# Nanobody design against a Chloroflexota sugar phosphate isomerase/epimerase

The target is a sugar phosphate isomerase/epimerase from Chloroflexota.

Target sequence: MMAELDTYWVQHGGGDPAFWIRRMTNRMPVVHLKDMTIQDHNIQVMAEVGEGNLNWPAILDACREANVEWYAVEQDICQRDPFESLAISYRNLKAMGLQ

Starting nanobody, numbered sequentially along the chain: DVQLVESGGGLVNPGGSLRLSCAASGRTSSIFLMGWFRQAPGKEREFVVAIEVGGRTYDAVSLEGRFTISRDNAKNTVYLQINSLRPEDTAVYYCASSNIFVEDPRYFLLIMDYWGQGTLVTVSS

Here is the predicted structure of the unmutated complex.
Amino acid sequence: MMAELDTYWVQHGGGDPAFWIRRMTNRMPVVHLKDMTIQDHNIQVMAEVGEGNLNWPAILDACREANVEWYAVEQDICQRDPFESLAISYRNLKAMGLQ
Amino acid sequence: DVQLVESGGGLVNPGGSLRLSCAASGRTSSIFLMGWFRQAPGKEREFVVAIEVGGRTYDAVSLEGRFTISRDNAKNTVYLQINSLRPEDTAVYYCASSNIFVEDPRYFLLIMDYWGQGTLVTVSS
Repeated sequence: MMAELDTYWVQHGGGDPAFWIRRMTNRMPVVHLKDMTIQDHNIQVMAEVGEGNLNWPAILDACREANVEWYAVEQDICQRDPFESLAISYRNLKAMGLQ
Repeated sequence: DVQLVESGGGLVNPGGSLRLSCAASGRTSSIFLMGWFRQAPGKEREFVVAIEVGGRTYDAVSLEGRFTISRDNAKNTVYLQINSLRPEDTAVYYCASSNIFVEDPRYFLLIMDYWGQGTLVTVSS
């Protein structure tokens, strides 16, 4: 059975998304790309991909090494217009080399 | 990389039908979403129909079901069937694909990575 990994929820739970992506090599055709940042008082909130604290170079390298085929880009809670949030995430991912 | 080549455009009478084809080549296993957009003169490009890897289809509500997408996996080709053609359907029709998925079709135009050159459909008035 194929697995799906959500980068935000792995990081939110204290895990390392890149480590788990590599462990799922060839078993995870889809990765859900979500970012997280920390606001005052250590409150974790969702952010546009590339605008938060996740280690995207490591995550994207892991995705390439694990033969991830498709990417779900979404943000469940947006601080701005959801269309603008998606555009920022998409632009950042392309700038970071997502093919 | 993915390369997309559209064909099948031309001049048609109102009320007629037309079938467009889009052949994909290159890294086709990475295609999650593939679909059709159109751009009328002086207008912005707009979503028409799309199909995802699992076979689920999406269509623009404003087009009233007159546009149907289908796929031939063996040929890596999608087809756009256009029925009951109207003069306002005159446009360049573009095939596009992405390895990125979003659930809301309103965002499909934003995430398309690869585009064909387009094929012109003209509906006579």

All structures and outcomes here are computed predictions for the binding interface, not measurements.

1. The first mutant is I31L+F101S+E103S. In the starting binder, the initial reference, Ile31 grazes target Trp70, Phe101 makes backbone hydrogen bonds with target Tyr71 and Val73, and Glu103 has no steady partner. After these edits, the binder is predicted to hold the target more loosely than the reference does. It has no reliable pose, so the loss cannot be traced to any one edit.

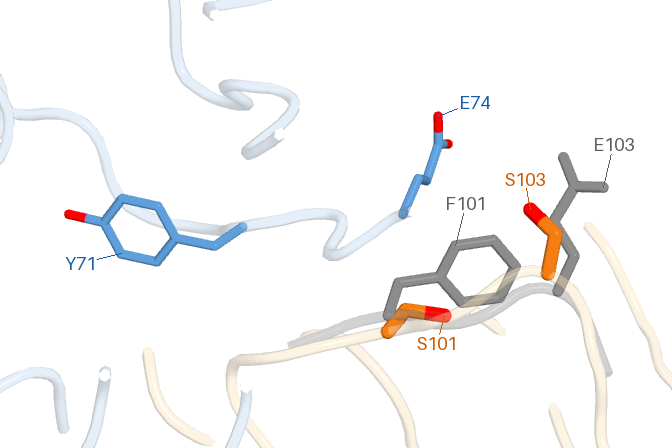
F101S and E103S beside target Tyr71 and Glu74, with old side chains gray, new ones orange and target residues blue. The close-ups each come from a single predicted structure, whose polar contacts are dashed; the text follows the consensus of the predictions, so the two can differ.

2. F32L+F101S+V102F changes binder Phe32, which rests on target Trp70, the backbone-paired Phe101, and Val102, which lies against target Leu86. Predicted affinity drops sharply, and no dependable pose emerges. Phenylalanine may be too bulky at 102, though this mutant also shares F101S with the previous one.

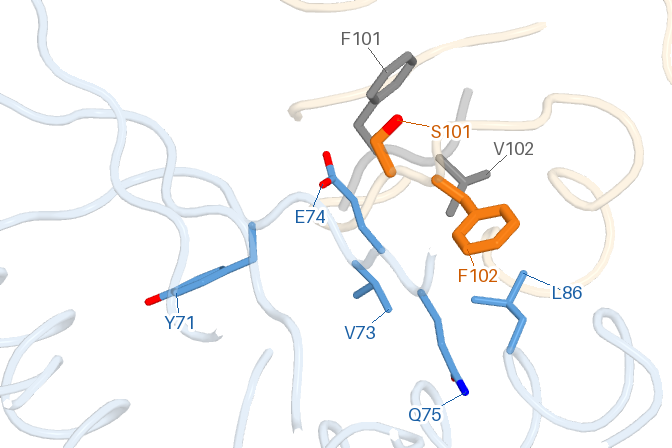
F101S and V102F near target Tyr71, Val73, Glu74, Gln75 and Leu86.

3. I111L alters a CDR3 isoleucine that leans on target Tyr90. Computationally, this mutant binds far less favorably than the reference. The binder can no longer be placed with confidence. Since the two residues match in size and hydrophobicity, the position of the side-chain branch probably matters against this ring.

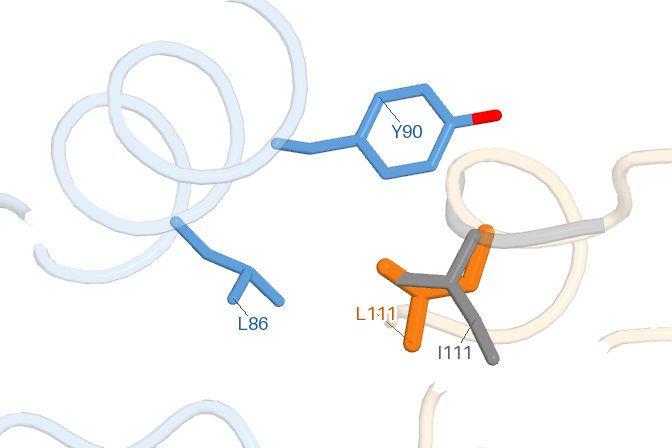
I111L beside target Leu86 and Tyr90.

4. Y107M replaces a CDR3 tyrosine lying against Phe83 and Leu86 on a target helix. The predicted binding outcome is a gain, and the mutant becomes the reference. Met107 keeps both contacts and adds target Ala87, suggesting that a flexible, nonpolar chain fits the helix better than a rigid ring. Binder Arg106 now meets target Phe83, binder Leu110 trades target Leu86 for a backbone hydrogen bond to Tyr90, and binder Ile100 leaves target Val73.

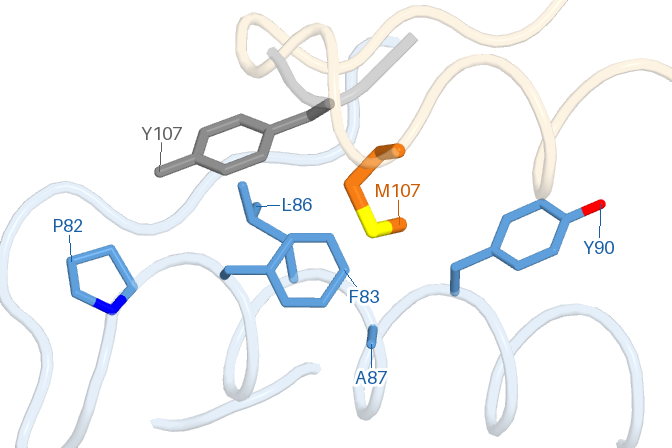
Y107M with target Pro82, Phe83, Leu86, Ala87 and Tyr90.

5. S30R changes a CDR1 serine whose backbone hydrogen-bonds to target Trp70. The computed outcome is positive for binding, and the edit is carried forward. Arg30 bonds to the backbone of Gln99, the last residue of the target chain, probably helped by its longer reach. Binder Ser29 and Asn99 also gain hydrogen bonds to target Glu69, and binder Ile100 settles against target Tyr71.

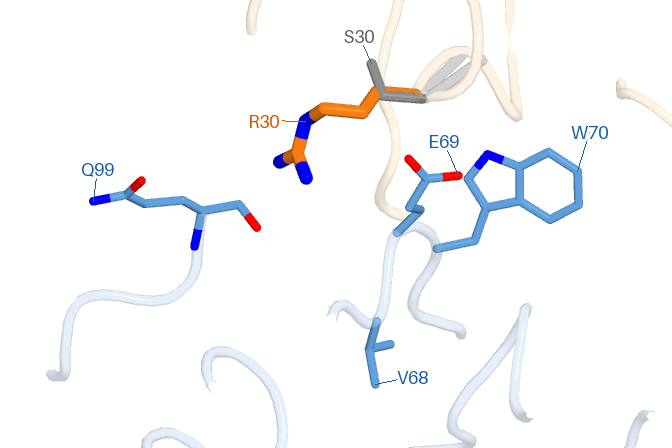
S30R with target Val68, Glu69, Trp70 and Gln99.

6. R30Y+F101L+D113E edits binder Arg30, bonded to target Gln99, the backbone-paired Phe101, and Asp113, which hydrogen-bonds to target Tyr90 and forms a salt bridge with Lys94. The mutant is predicted to hold on about as tightly as the reference, which stays. Tyr30 rests on target Glu69, Leu101 preserves the pairing, and Glu113 keeps only the salt bridge. The neighboring contacts gained with S30R disappear, while the backbone of binder Ile31 bonds to target Trp70. The pairing apparently needs no aromatic ring at 101.

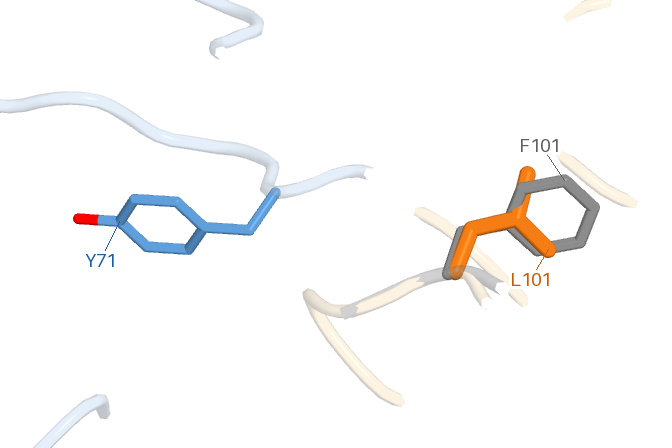
F101L beside target Tyr71.

7. I31H+F101Y+R106H alters binder Ile31, at the fringe of target Trp70, the backbone-paired Phe101, and Arg106, which lies on target Phe83. Predicted affinity goes down. Tyr101 stays paired and adds target Trp70 and Ala72, but His31 has no steady partner and His106 hardly reaches Phe83. Binder Ser29 and Val53 lose their contacts, while Asn99 and Ile100 gain packing. The losses may outweigh the gains, though no edit is isolated.

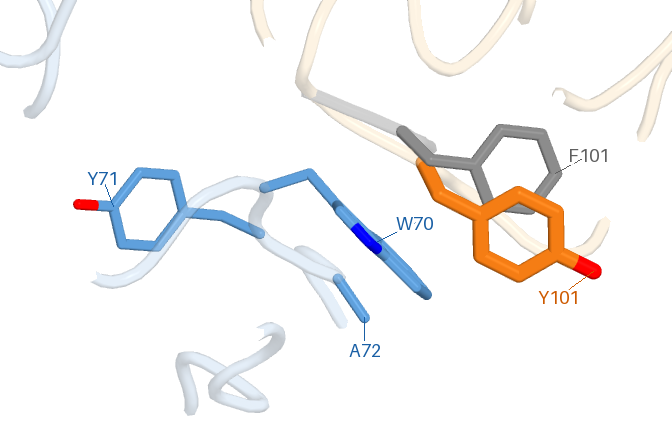
F101Y with target Trp70, Tyr71 and Ala72.

8. R30S+V102I+M107Y restores two starting residues and enlarges binder Val102, which touches target Val73 and Leu86. In the reference, Arg30 bonds to target Gln99, and Met107 covers target Phe83, Leu86, Ala87 and Tyr90. Computationally, the mutant binds much less favorably. Ile102 keeps the valine's partners, but Ser30 loses Gln99, and Tyr107 gives up Ala87 and Tyr90 while bonding to the helix backbone. Undoing two favorable edits is the likely cause.

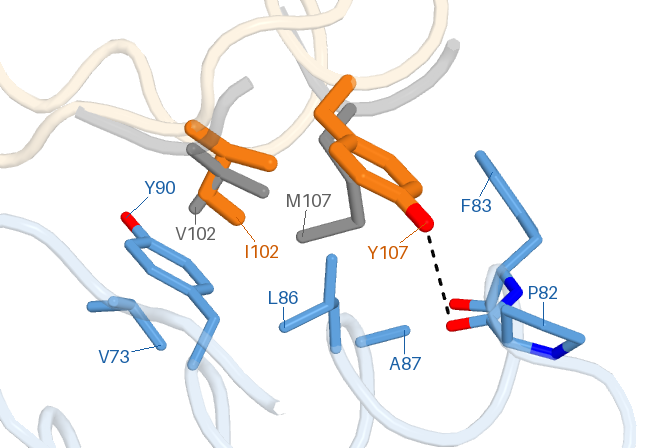
M107Y and V102I with target Val73, Pro82, Phe83, Leu86, Ala87 and Tyr90.

9. F32G removes the CDR1 ring that rests on target Trp70. The predicted result is a gain in binding, and this mutant becomes the reference. Gly32 scarcely touches Trp70, but binder Asn99 and Phe101 now lie against it, so the ring may have been obstructing CDR3. Binder Arg30 takes over from Asn99 in bonding to the backbone of target Glu69. Binder Ser29 loses its bond to Trp70, and binder Ile100 leaves target Tyr71.

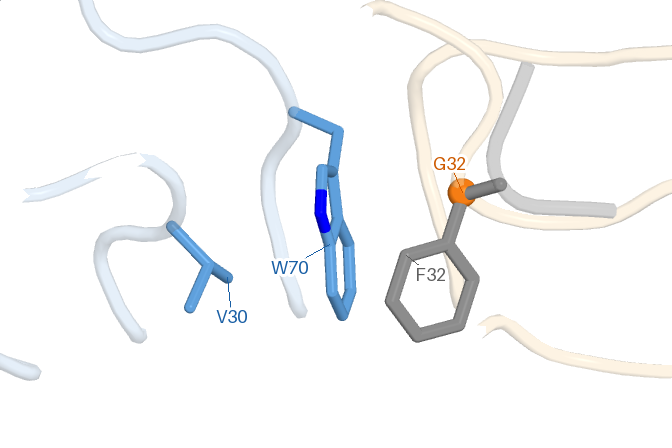
F32G beside target Val30 and Trp70.

10. M107Y, now alone, replaces the methionine spanning target Phe83, Leu86, Ala87 and Tyr90. The computed outcome is strongly negative for binding. Tyr107 hydrogen-bonds to the backbone of target Pro82 and Phe83 but misses Ala87 and Tyr90, and binder Arg106 loses a salt bridge with target Asp81. The new bonds seem a poor exchange for that bridge and the broader nonpolar fit.

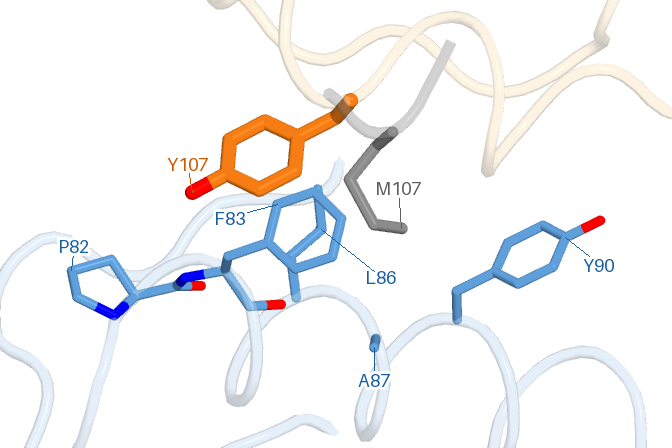
M107Y with target Pro82, Phe83, Leu86, Ala87 and Tyr90.

11. I100V+F101Q+L110M falls within CDR3, where Ile100 touches target Val73, Tyr90 and Leu98, the backbone-paired Phe101 touches target Trp70, and Leu110 packs and bonds with Tyr90. The mutant is predicted to hold the target more tightly, and all three edits enter the reference. Val100 lets go of Leu98, Gln101 keeps the phenylalanine's contacts, and Met110 spans target Ala87 and Tyr90 without the backbone bond. Wider helix coverage may help, but the credit cannot be divided. The gain comes even though binder Glu103 now sits near the like-charged target Glu74.

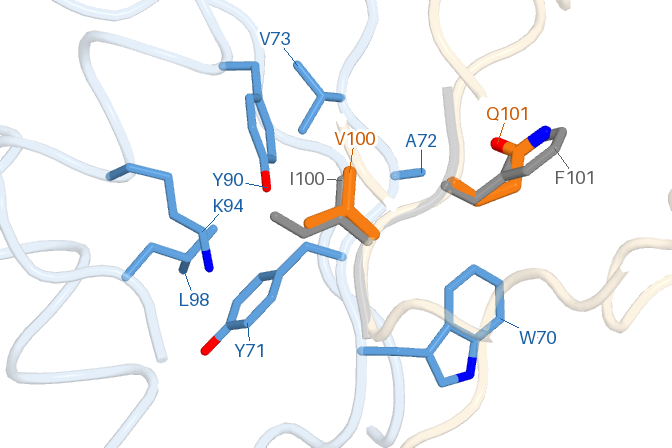
F101Q and I100V with target Trp70, Tyr71, Val73, Tyr90 and Leu98.

12. V53A trims a CDR2 valine that sits against target Trp70. Predicted affinity is flat, and the reference keeps valine. Ala53 still reaches the ring, so the two extra methyl groups appear to add little.

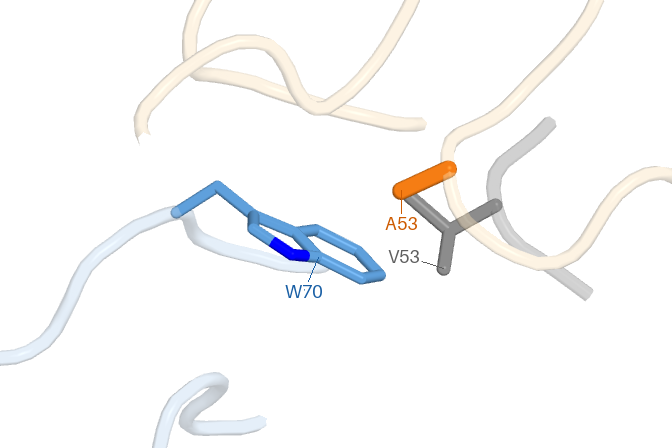
V53A beside target Trp70.

13. I31V shortens the CDR1 isoleucine that brushes target Trp70. Computationally, the mutant binds comparably to the reference, and it is not adopted. Val31 makes the same glancing contact, which probably leaves little to gain or lose from so small a change.

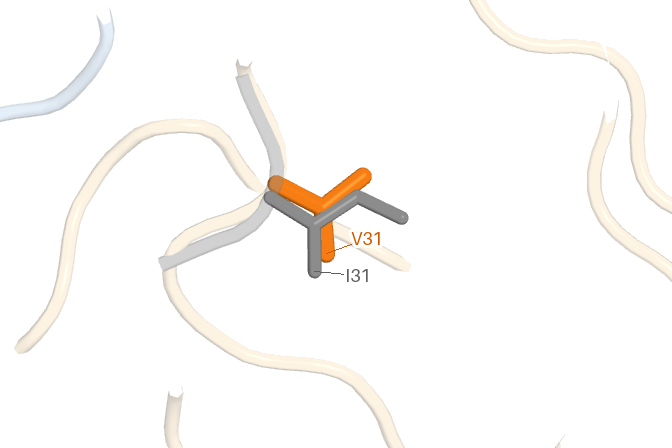
I31V, with no target residue close enough to be drawn.

14. G32L puts a side chain on the CDR1 glycine that only skims target Trp70. The predicted binding outcome is a loss. Leu32 lies on Trp70 and binder Ser29, Asn99 and Asp113 regain hydrogen bonds, but binder Val100 parts from target Val73. The contacts alone do not explain the loss, although leucine, like phenylalanine, may keep CDR3 from seating well.

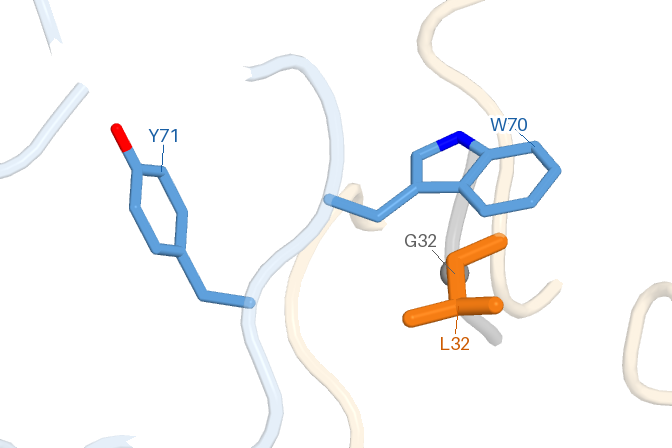
G32L beside target Trp70 and Tyr71.

15. V53G strips away the CDR2 side chain that touches target Trp70. The computed outcome is flat for binding, and the reference stands. Gly53 has almost no contact with the ring, which, together with the alanine result, suggests that this packing is dispensable.

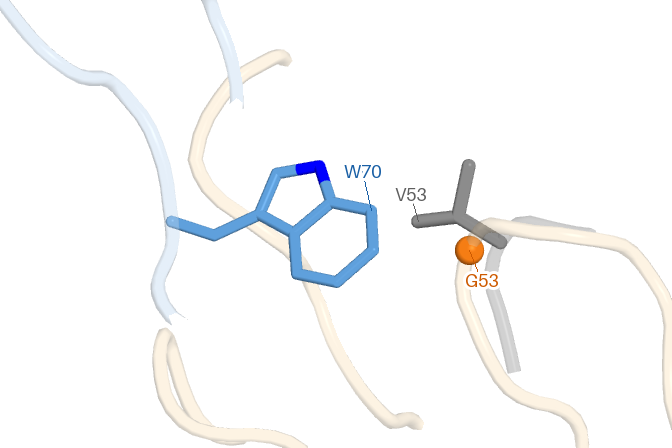
V53G beside target Trp70.

16. M107H exchanges the methionine lying across target Phe83, Leu86, Ala87 and Tyr90. The mutant is predicted to hold on more loosely than the reference. His107 bonds to the Phe83 backbone and keeps all those partners but Tyr90, while binder Arg106 again loses its bridge to target Asp81. As with tyrosine, a rigid ring bearing a polar group seems less suited to this nonpolar patch.

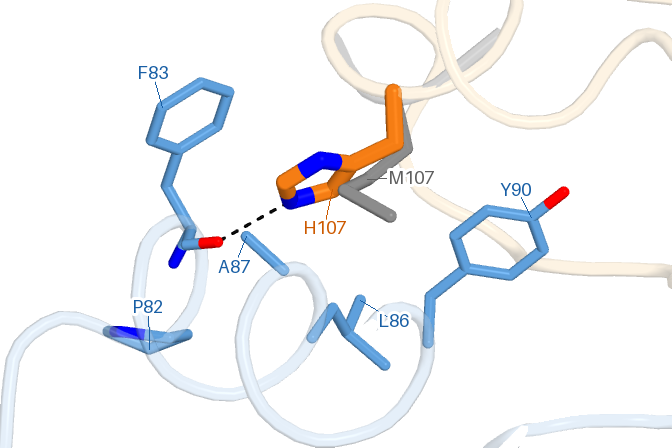
M107H with target Pro82, Phe83, Leu86, Ala87 and Tyr90.

17. V100P changes the CDR3 valine resting against target Val73 and Tyr90. Predicted affinity falls steeply, and there is no trustworthy pose to inspect. Proline restricts the backbone and lacks an amide hydrogen, so it plausibly distorts the stretch where binder Asn99 and Gln101 pair with the target strand.

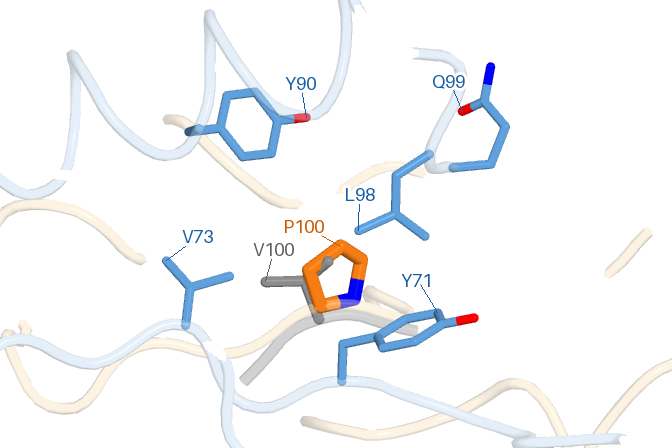
V100P with target Tyr71, Val73, Tyr90, Leu98 and Gln99.

18. I31P replaces the CDR1 isoleucine at the edge of target Trp70. Computationally, the mutant binds less favorably than the reference. Pro31 has no steady partner. Binder Arg30 leaves target Gln99 to lie on target Pro29 and Trp70 and form a salt bridge with Glu69, while binder Ser29 loses its bond to Glu69. Proline probably reshapes the loop at its neighbors' expense.

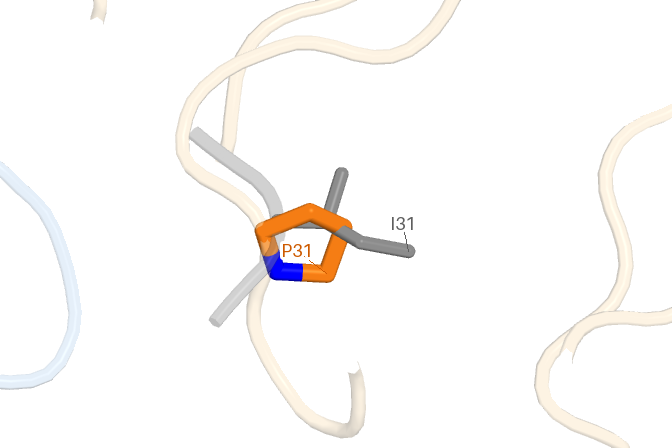
I31P, with no target residue near enough to be shown.

19. S29W+I111L+D113S edits binder Ser29, hydrogen-bonded to target Glu69, Ile111, against target Tyr90, and Asp113, salt-bridged to target Lys94. The predicted outcome for binding is a loss. Trp29 rests on Glu69 without the bond, and binder Arg30 no longer packs there. Leu111 still touches Tyr90, but Ser113 cannot form the bridge. The lost polar contacts may be responsible, though I111L was already unfavorable alone.

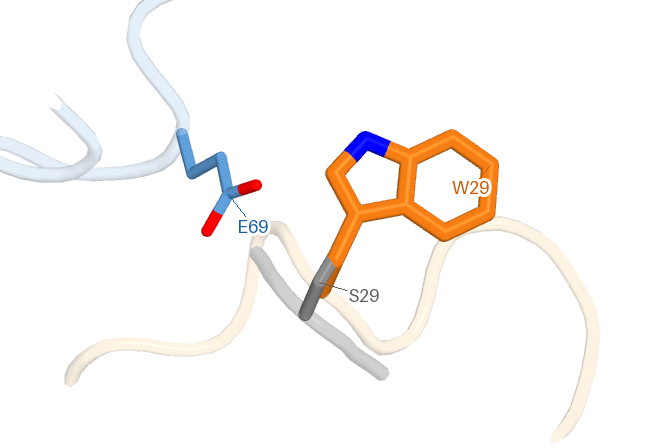
S29W beside target Glu69.

The best design is mutant 11, which carries S30R+F32G+I100V+F101Q+Y107M+L110M. It is predicted to bind far better than the starting nanobody, and its interface is modelled with confidence.

Final sequence: DVQLVESGGGLVNPGGSLRLSCAASGRTSRIGLMGWFRQAPGKEREFVVAIEVGGRTYDAVSLEGRFTISRDNAKNTVYLQINSLRPEDTAVYYCASSNVQVEDPRMFLMIMDYWGQGTLVTVSS

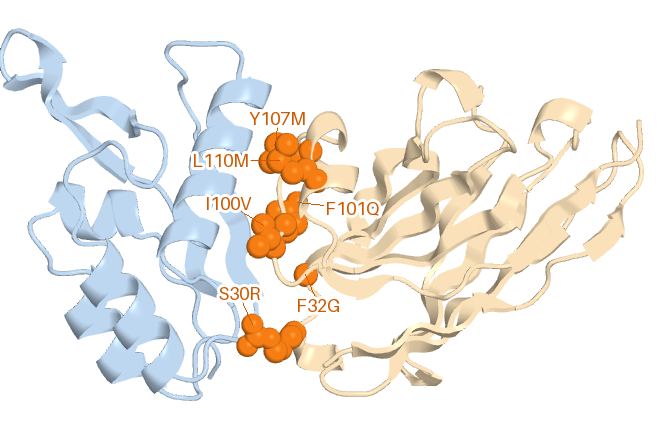
The whole final complex, with the target pale blue, the binder pale orange and the side chains that differ from the start as orange spheres.

The predictions favor a binder whose CDR3 both pairs with the target strand at Tyr71 and Val73 and covers the helix face formed by Phe83, Leu86, Ala87 and Tyr90. The pairing runs through the backbone of binder Asn99 and position 101, where phenylalanine, leucine, tyrosine and glutamine all preserve it. Branched nonpolar residues suit binder positions 100 and 102. Against the helix, the clearest preferences are methionine at 107 and isoleucine at 111, while methionine at 110 is supported only as part of a combined edit. Salt bridges flank this patch, from binder Arg106 to target Asp81 and from an acidic residue at binder position 113 to target Lys94.

In CDR1, the predictions favor arginine at 30, reaching target Glu69 and Gln99, and glycine at 32, which seems to leave target Trp70 open to CDR3. Binder position 53 tolerates smaller residues, and position 31 tolerates valine. The predictions disfavor tyrosine or histidine at 107, leucine at 111, bulky side chains at 32, and proline at 31 or 100. Serine at 101 also deserves caution, although it appears only alongside other edits.